Interviewer: A tryptophan sits in a helix near the start of our target, a bacterial phosphatase, and we have a 69-residue minibinder designed against that site.

The target's sequence: MSAWIKNIFGFILNQFKRLYPSYFQSNNLTKVFNYYYVPGLFATSGQPNVHQLNLIAESDYEVVINLAPTSILEGSIIDEKKILTSKGVIYVHIPVNFKKPLITNFDKFVENIKQNKNKKIWVHCAANMRVSAFVYKYRRDELGLEDKDINKDLKAIWTPNNTWQSFLNLE

The starting binder: QRKRKLILLLAFLYDLAEFVSVAIEDLEEQVKKSGDEGSEDARELRVFREFYAFVKIMERIIKRKIRRQ

Co-folded model of the target and the binder:
């Protein structure tokens, strides 16, 4: 079974968790879809549901960075910004087109991390694919870490396709 | 409310279709590289193409139900 079949089943389950959060009320944030803690930096994941957003806010996270594009339908039904900001969390939204990630998206990501250093940060998108690539590029290019030390954290989520390999090589 | 759940389901279907399209693109590249239309990748590609078409049908059905609300 390919990684795509596994990821699609996980994505479908996560969408049921978003539709029926009362059936999926774990208080363990490691259960957020495609959760991955990046050592010494921040927590990363796919899309949290409403219960999980509240739990993030109540678990001393001070900043949430969302790299997923906003659907107008989702924005009118689930107001992630309002949920988080009503609890004092700084919400940063940098919508990244999966088929055309831009260096300017990355520059905004780096800027917001630097502006919020020493704060507890959660970074998410839909499935952690955008985020894991952005975090890899940040650790390599901004922190000077070597591929051999950080590649495993990216590969835990996915193997970037040609588009995302090209993005990782942008200066 | 039922209309609210239908809107969330439609948003879910849009996101799923995008995710499946990325898988289709990757599998198309793998099949092109191998040249093997009998491979497991080629079999999966046909399955994902059919699933994508199904998801698009579901989008249309849910959109009609939302308009009737």
């Amino acid at each position: 079974m390919s990684a795509w079949i596994k990821n699609i089943f996980g994505f479908i389950l996560n969408q049921f968790k978003r539709l029926y959060p009362s059936y999926f009320q774990s208080n363990n944030l490691t259960k957020v879809f495609n959760y991955y803690y990046v050592p010494g930096l921040f927590a990363t994941s796919g899309q949290p549901n409403v219960h999980q957003l509240n739990l993030i806010a109540e678990s001393d996270y001070e900043v949430v960075i969302n790299l997923a594009p906003t659907s107008i339908l989702e924005g009118s039904i689930i107001d992630e910004k309002k949920i988080l900001t009503s609890k004092g969390v700084i919400y940063v939204h940098i919508p990244v087109n999966f088929k055309k990630p831009l260096i300017t998206n990355f520059d905004k990501f780096v800027e917001n991390i630097k502006q919020n250093k020493n704060k507890k940060i959660w970074v998410h998108c839909a499935a952690n694919m955008r985020v894991s690539a952005f975090v890899y590029k940040y650790r390599r290019d901004e922190l000077g870490l070597e591929d051999k030390d950080i590649n495993k954290d990216l590969k835990a989520i996915w193997t970037p396709n040609n588009t995302w390999q090209s993005f990782l090589n942008l200066e | 409310q039922r209309k609210r759940k239908l809107i969330l389901l439609l948003a879910f279907l849009y996101d799923l279709a995008e995710f499946v399209s990325v898988a289709i693109e990757d599998l198309e590249e793998q099949v092109k590289k191998s040249g093997d239309e009998g491979s497991e990748d080629a079999r999966e590609l046909r399955v994902f193409r059919e699933f994508y078409a199904f998801v698009k049908i579901m989008e249309r059905i849910i959109k009609r139900k939302i308009r009737r609300q």

How does the binder meet that tryptophan?

Designer: That is target W4, surrounded by binder V22, A23 and D26 from the first helix and F48 from the second. The first helix also crosses target I8, F11 and I12 and reaches the loop residues L73 and I77. All structures and binding effects here are computed estimates that no experiment has checked.

Interviewer: The first round is E44S, in the binder's second helix. What happens?

Designer: Predicted binding is unchanged. The glutamate hydrogen-bonds to target S2 and rests against I5, while the shorter serine only grazes I5. Binder E40 picks up target M1, which may compensate. We keep E44.

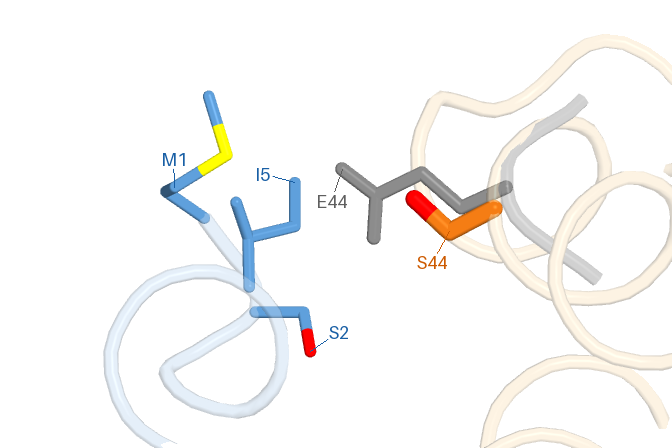
E44S beside target M1, S2 and I5, with the old side chain gray, the new one orange and target residues blue. Here and below, any dashes link polar atoms that lie close in one sampled model; a bond that most other predictions lack is treated as absent in the text.

Interviewer: And E44R?

Designer: It ranks worse. Arginine trades target S2 and I5 for M1, and binder D15 gains a salt bridge to target R18. Since serine gives up the S2 hydrogen bond harmlessly, I suspect arginine's charge or bulk.

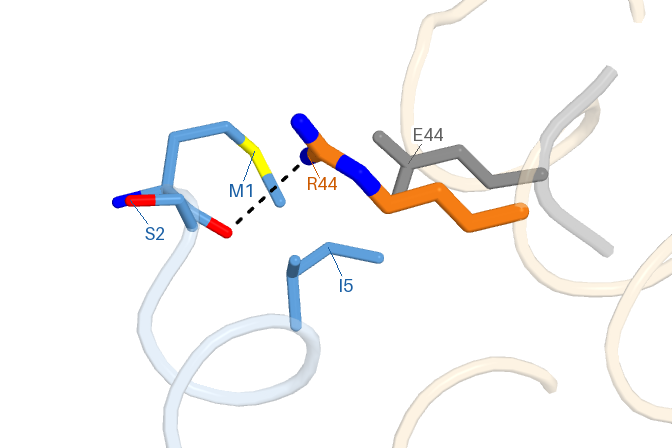
E44R with target M1, S2 and I5.

Interviewer: What about L8I, in the first helix?

Designer: Predicted binding is improved, and this becomes the current lead. Leucine touches target I77, while isoleucine keeps that contact and adds target L19. Branching closer to the backbone may fit it better between these hydrophobic side chains.

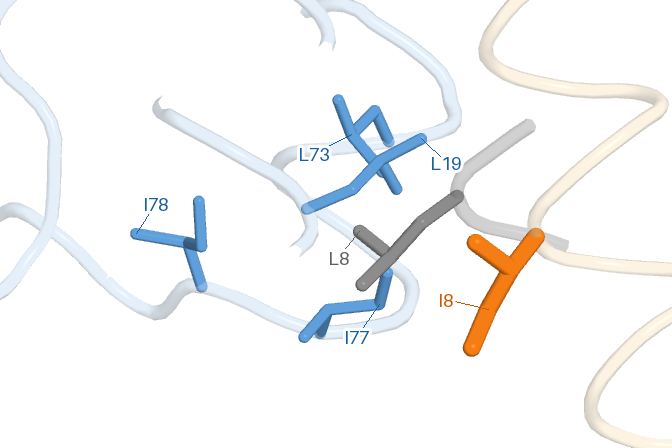
L8I among target L19, L73, I77 and I78.

Interviewer: With that carried forward, how does V22G do?

Designer: The calculation disfavors it. Valine lies against target W4 and F98, which glycine hardly reaches, and binder F19 loses target A127 and M129. Glycine probably leaves a gap by those aromatic rings and may loosen the helix.

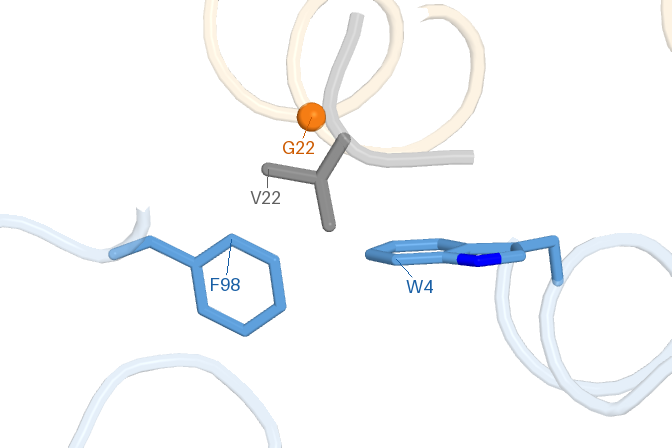
V22G next to target W4 and F98.

Interviewer: What does F19E do in the binder's first helix?

Designer: It is predicted to impair binding. The phenylalanine nestles among target W4, N7, I8, F11, A127 and M129. Glutamate retains only I8 and F11, and the salt bridge from binder E25 to target K99 disappears. Putting a charge in this largely nonpolar pocket is probably costly.

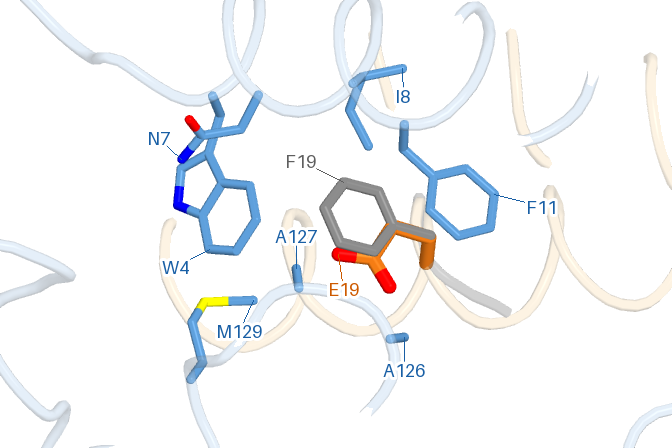
F19E with target W4, N7, I8, F11, A127 and M129.

Interviewer: And F19M at the same position?

Designer: That swap is predicted to be harmless, though F19 stays. Methionine holds target N7, I8 and F11 but gives up W4, A127 and M129, and binder L16 loses target F11. Set beside glutamate, this suggests that hydrophobic character matters more than the ring or its full reach.

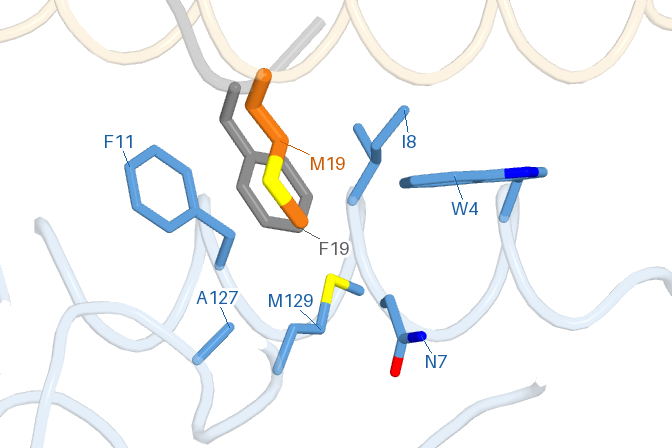
F19M amid target W4, N7, I8, F11, A127 and M129.

Interviewer: Over in the second helix, how does F51I fare?

Designer: It ranks worse than the current lead. Phenylalanine just brushes target I12, whereas isoleucine settles against target I8, as does binder L16. Binder F19 loses target A127 and M129. The ring may help position the binder's helices, though that is an inference.

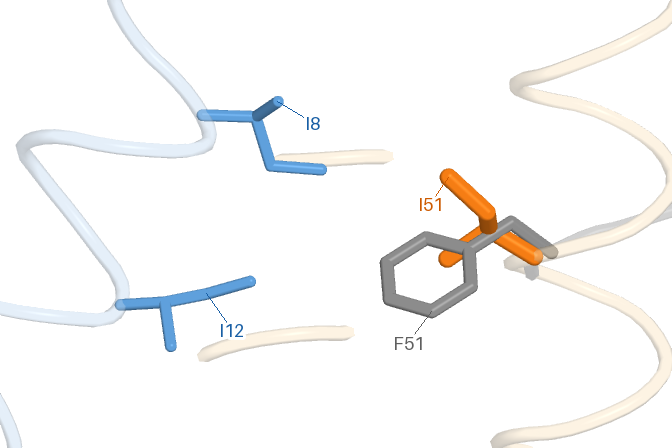
F51I near target I8 and I12.

Interviewer: What comes of E44K?

Designer: Predicted binding is greatly reduced. Lysine loses the glutamate's contact with target I5 and only skims S2. Farther away, binder A11 loses target I72 and L73, binder I7 and L10 pick up L73, and binder D15 loses its hydrogen bond to target Q15. With arginine also disfavored and serine tolerated, a long, positive side chain looks unwelcome here.

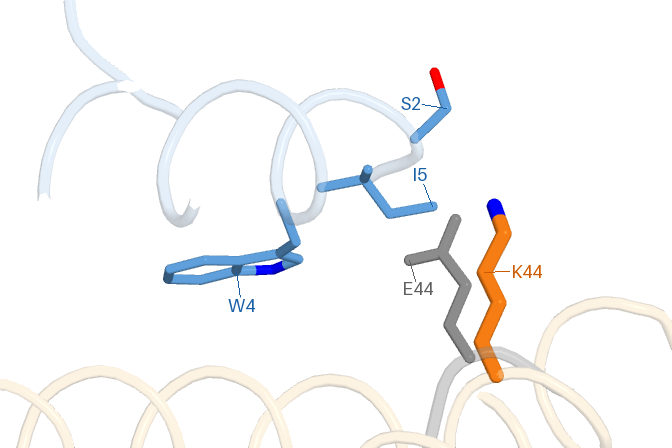
E44K alongside target S2, W4 and I5.

Interviewer: How about F51R?

Designer: The calculation disfavors it. A faint contact with target I12 becomes a faint one with target I8. Binder L16 also gains target I8, while F19 loses target A127. As with isoleucine, contacts shift along the other helix, consistent with a supporting role for the ring.

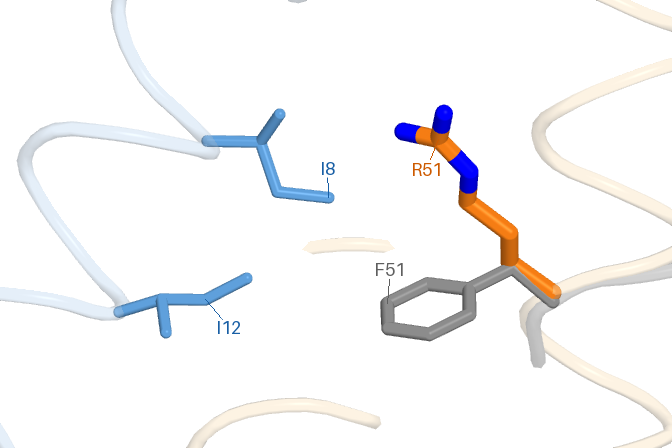
F51R with target I8 and I12.

Interviewer: And F51Q?

Designer: It ranks far worse. The prediction cannot place this binder reliably, so there are no new contacts to compare. Phenylalanine's light touch on target I12 hardly explains so large an effect, and I suspect the binder's own packing suffers.

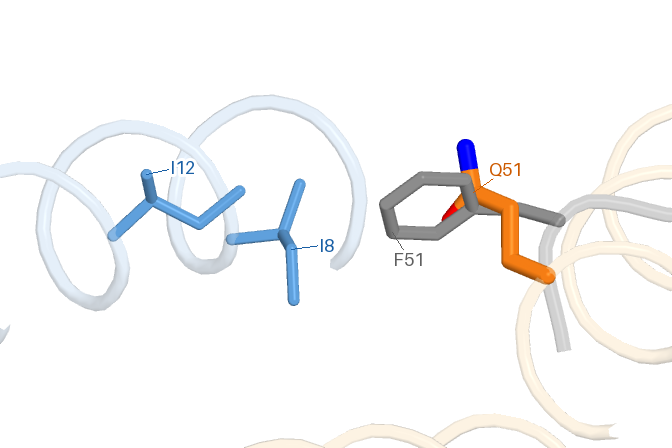
F51Q beside target I8 and I12.

Interviewer: Back in the first helix, what does A11M do?

Designer: It is predicted to be harmful. Alanine fits against target I72 and L73, but methionine keeps only L73, while binder L16 and V20 gain target I8. The longer side chain may be too much for the space beside that loop and nudge the helix.

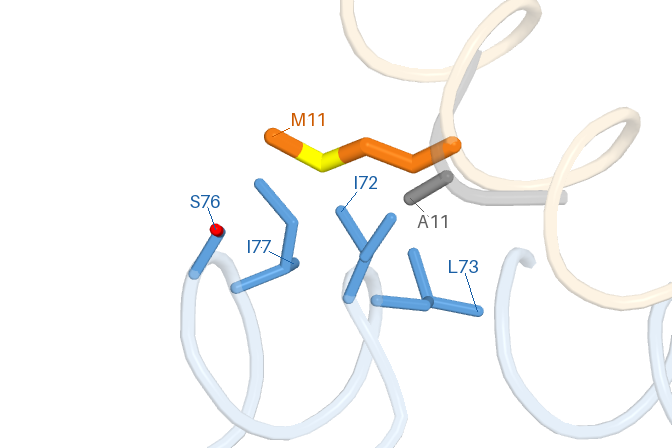
A11M by target I72, L73, S76 and I77.

Interviewer: What is the outcome for V22A?

Designer: Predicted binding is reduced. Alanine still touches target W4 and F98, but binder F19 loses target A127 and M129, and new hydrogen bonds to target K99 and the M1 backbone do not make up the difference. Together with glycine, this suggests the spot needs valine's bulk.

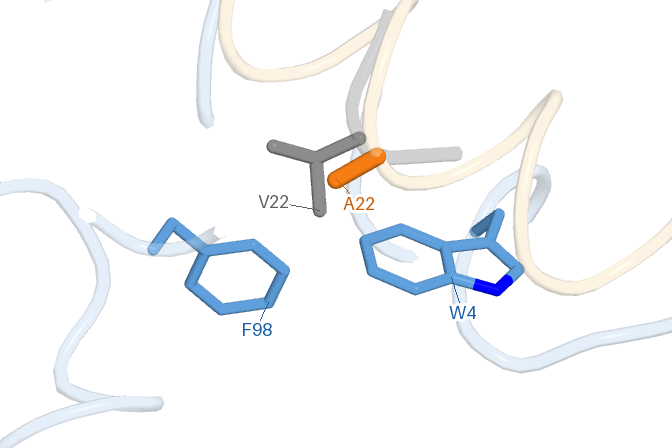
V22A with target W4 and F98.

Interviewer: How does L16R turn out?

Designer: It is strongly disfavored by the calculation. Leucine sits against target F11 and I12, and with arginine no dependable bound arrangement emerges. A long, charged side chain is probably hard to accommodate on that hydrophobic face.

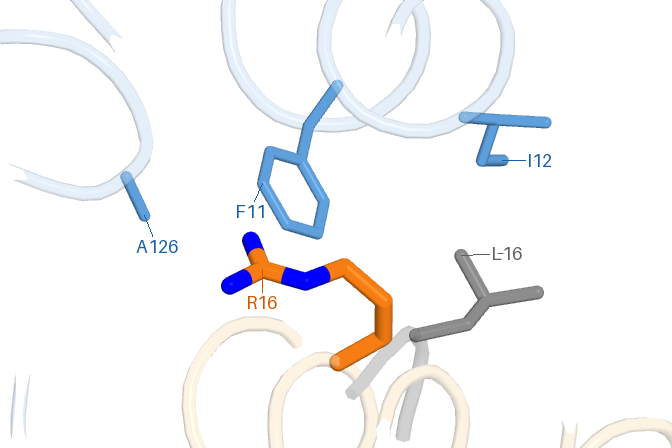
L16R near target F11, I12 and A126.

Interviewer: And the neighboring swap, D15E?

Designer: It is predicted to improve binding and joins L8I in the current lead. Aspartate has a hydrogen bond to target Q15 and a salt bridge to R18. Glutamate keeps both and also leans on target F11, plausibly thanks to its extra methylene. Elsewhere, binder R4 meets target I77 and F51 sits more firmly against I12.

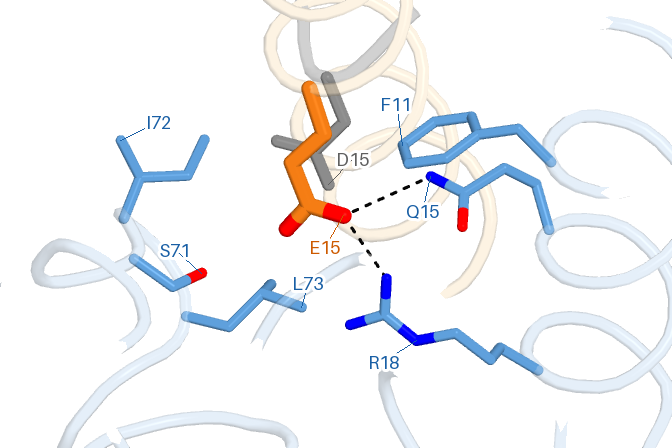
D15E with target F11, Q15, R18 and the S71 to L73 stretch.

Interviewer: What does F12M do on that background?

Designer: It ranks better, so it is carried forward too. Methionine keeps phenylalanine's contacts with target Q15, R18 and L19, and a hydrogen bond involving the backbone forms with Q15. Binder I8 loses target L19, and E15 loses its hydrogen bond to Q15. The more flexible side chain may let the helix settle more comfortably.

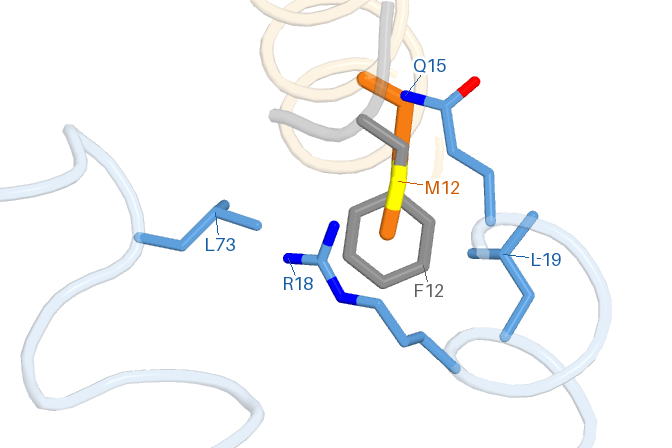
F12M among target Q15, R18, L19 and L73.

Interviewer: How about L9F, also in the first helix?

Designer: Predicted binding is essentially unchanged, and L9 stays. Neither side chain makes lasting contact with the target, which probably explains the tolerance. Binder Y14 loses target I72 at no evident cost.

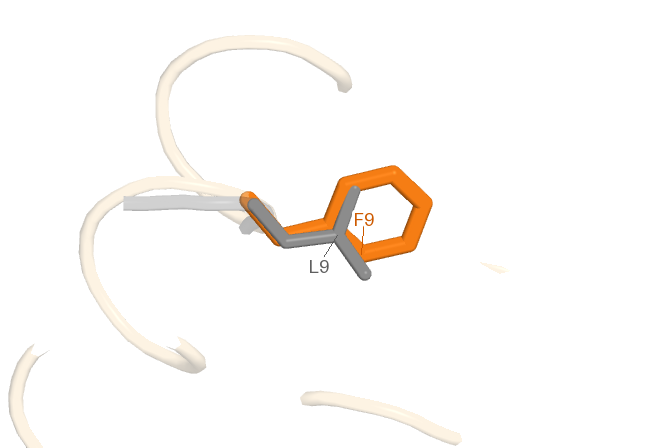
L9F, with no target residue close enough to be drawn.

Interviewer: And A23V?

Designer: It ranks far worse. Both side chains touch target W4, and binder F19 loses target A127, so the contacts alone don't account for the size of the drop. Branched valine may crowd the tryptophan, and it also suits a helix less well than alanine.

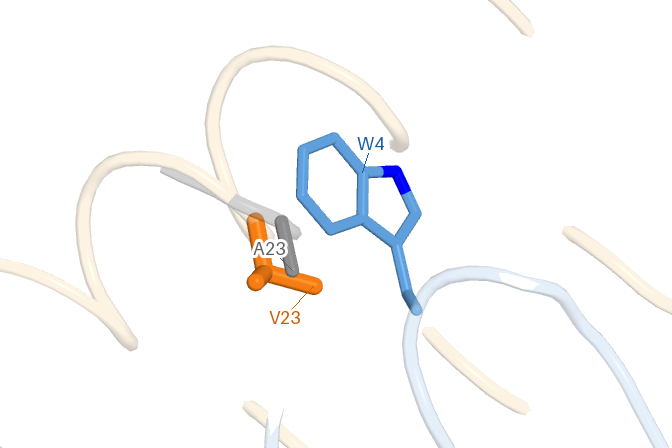
A23V against target W4.

Interviewer: Which design comes out best overall?

Designer: The one combining L8I, F12M and D15E. It ranks far better than the start, and its interface is predicted with confidence.

Its sequence: QRKRKLIILLAMLYELAEFVSVAIEDLEEQVKKSGDEGSEDARELRVFREFYAFVKIMERIIKRKIRRQ

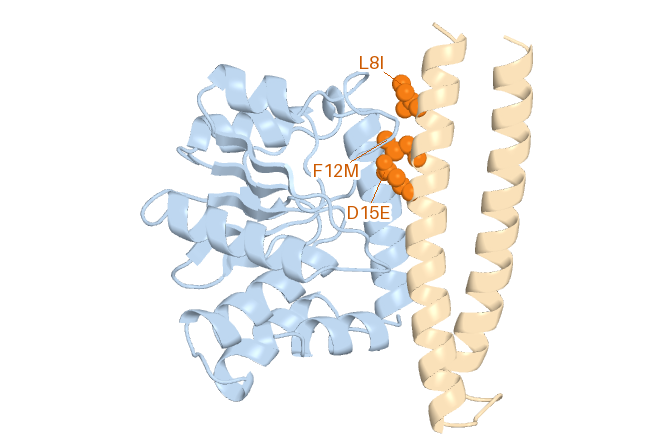
The final complex, with the target pale blue, the binder pale orange and the changed side chains as orange spheres.

Interviewer: So what does this target want from a binder?

Designer: The predictions favor a hydrophobic face matched closely in size to the target's first helix and nearby loops. On the binder, that means leucine at 16 against target F11 and I12, phenylalanine or methionine at 19, and valine at 22 against target W4 and F98. They favor small alanines at 11 and 23, isoleucine at 8 by target I77, methionine at 12 by target Q15, R18 and L19, and the phenylalanine ring at 51.

Among polar residues, they favor glutamate at 15, which reaches both target F11 and R18. Binder E25, D26 and E29 pair with target K99, W4 and N162, and F48 covers W4, I5 and I8, though no round tests those positions. Position 44 accepts glutamate or serine. The calculations argue against arginine or lysine there, arginine at 16, glutamate at 19, shrinking V22, enlarging A11 or A23, and replacing F51.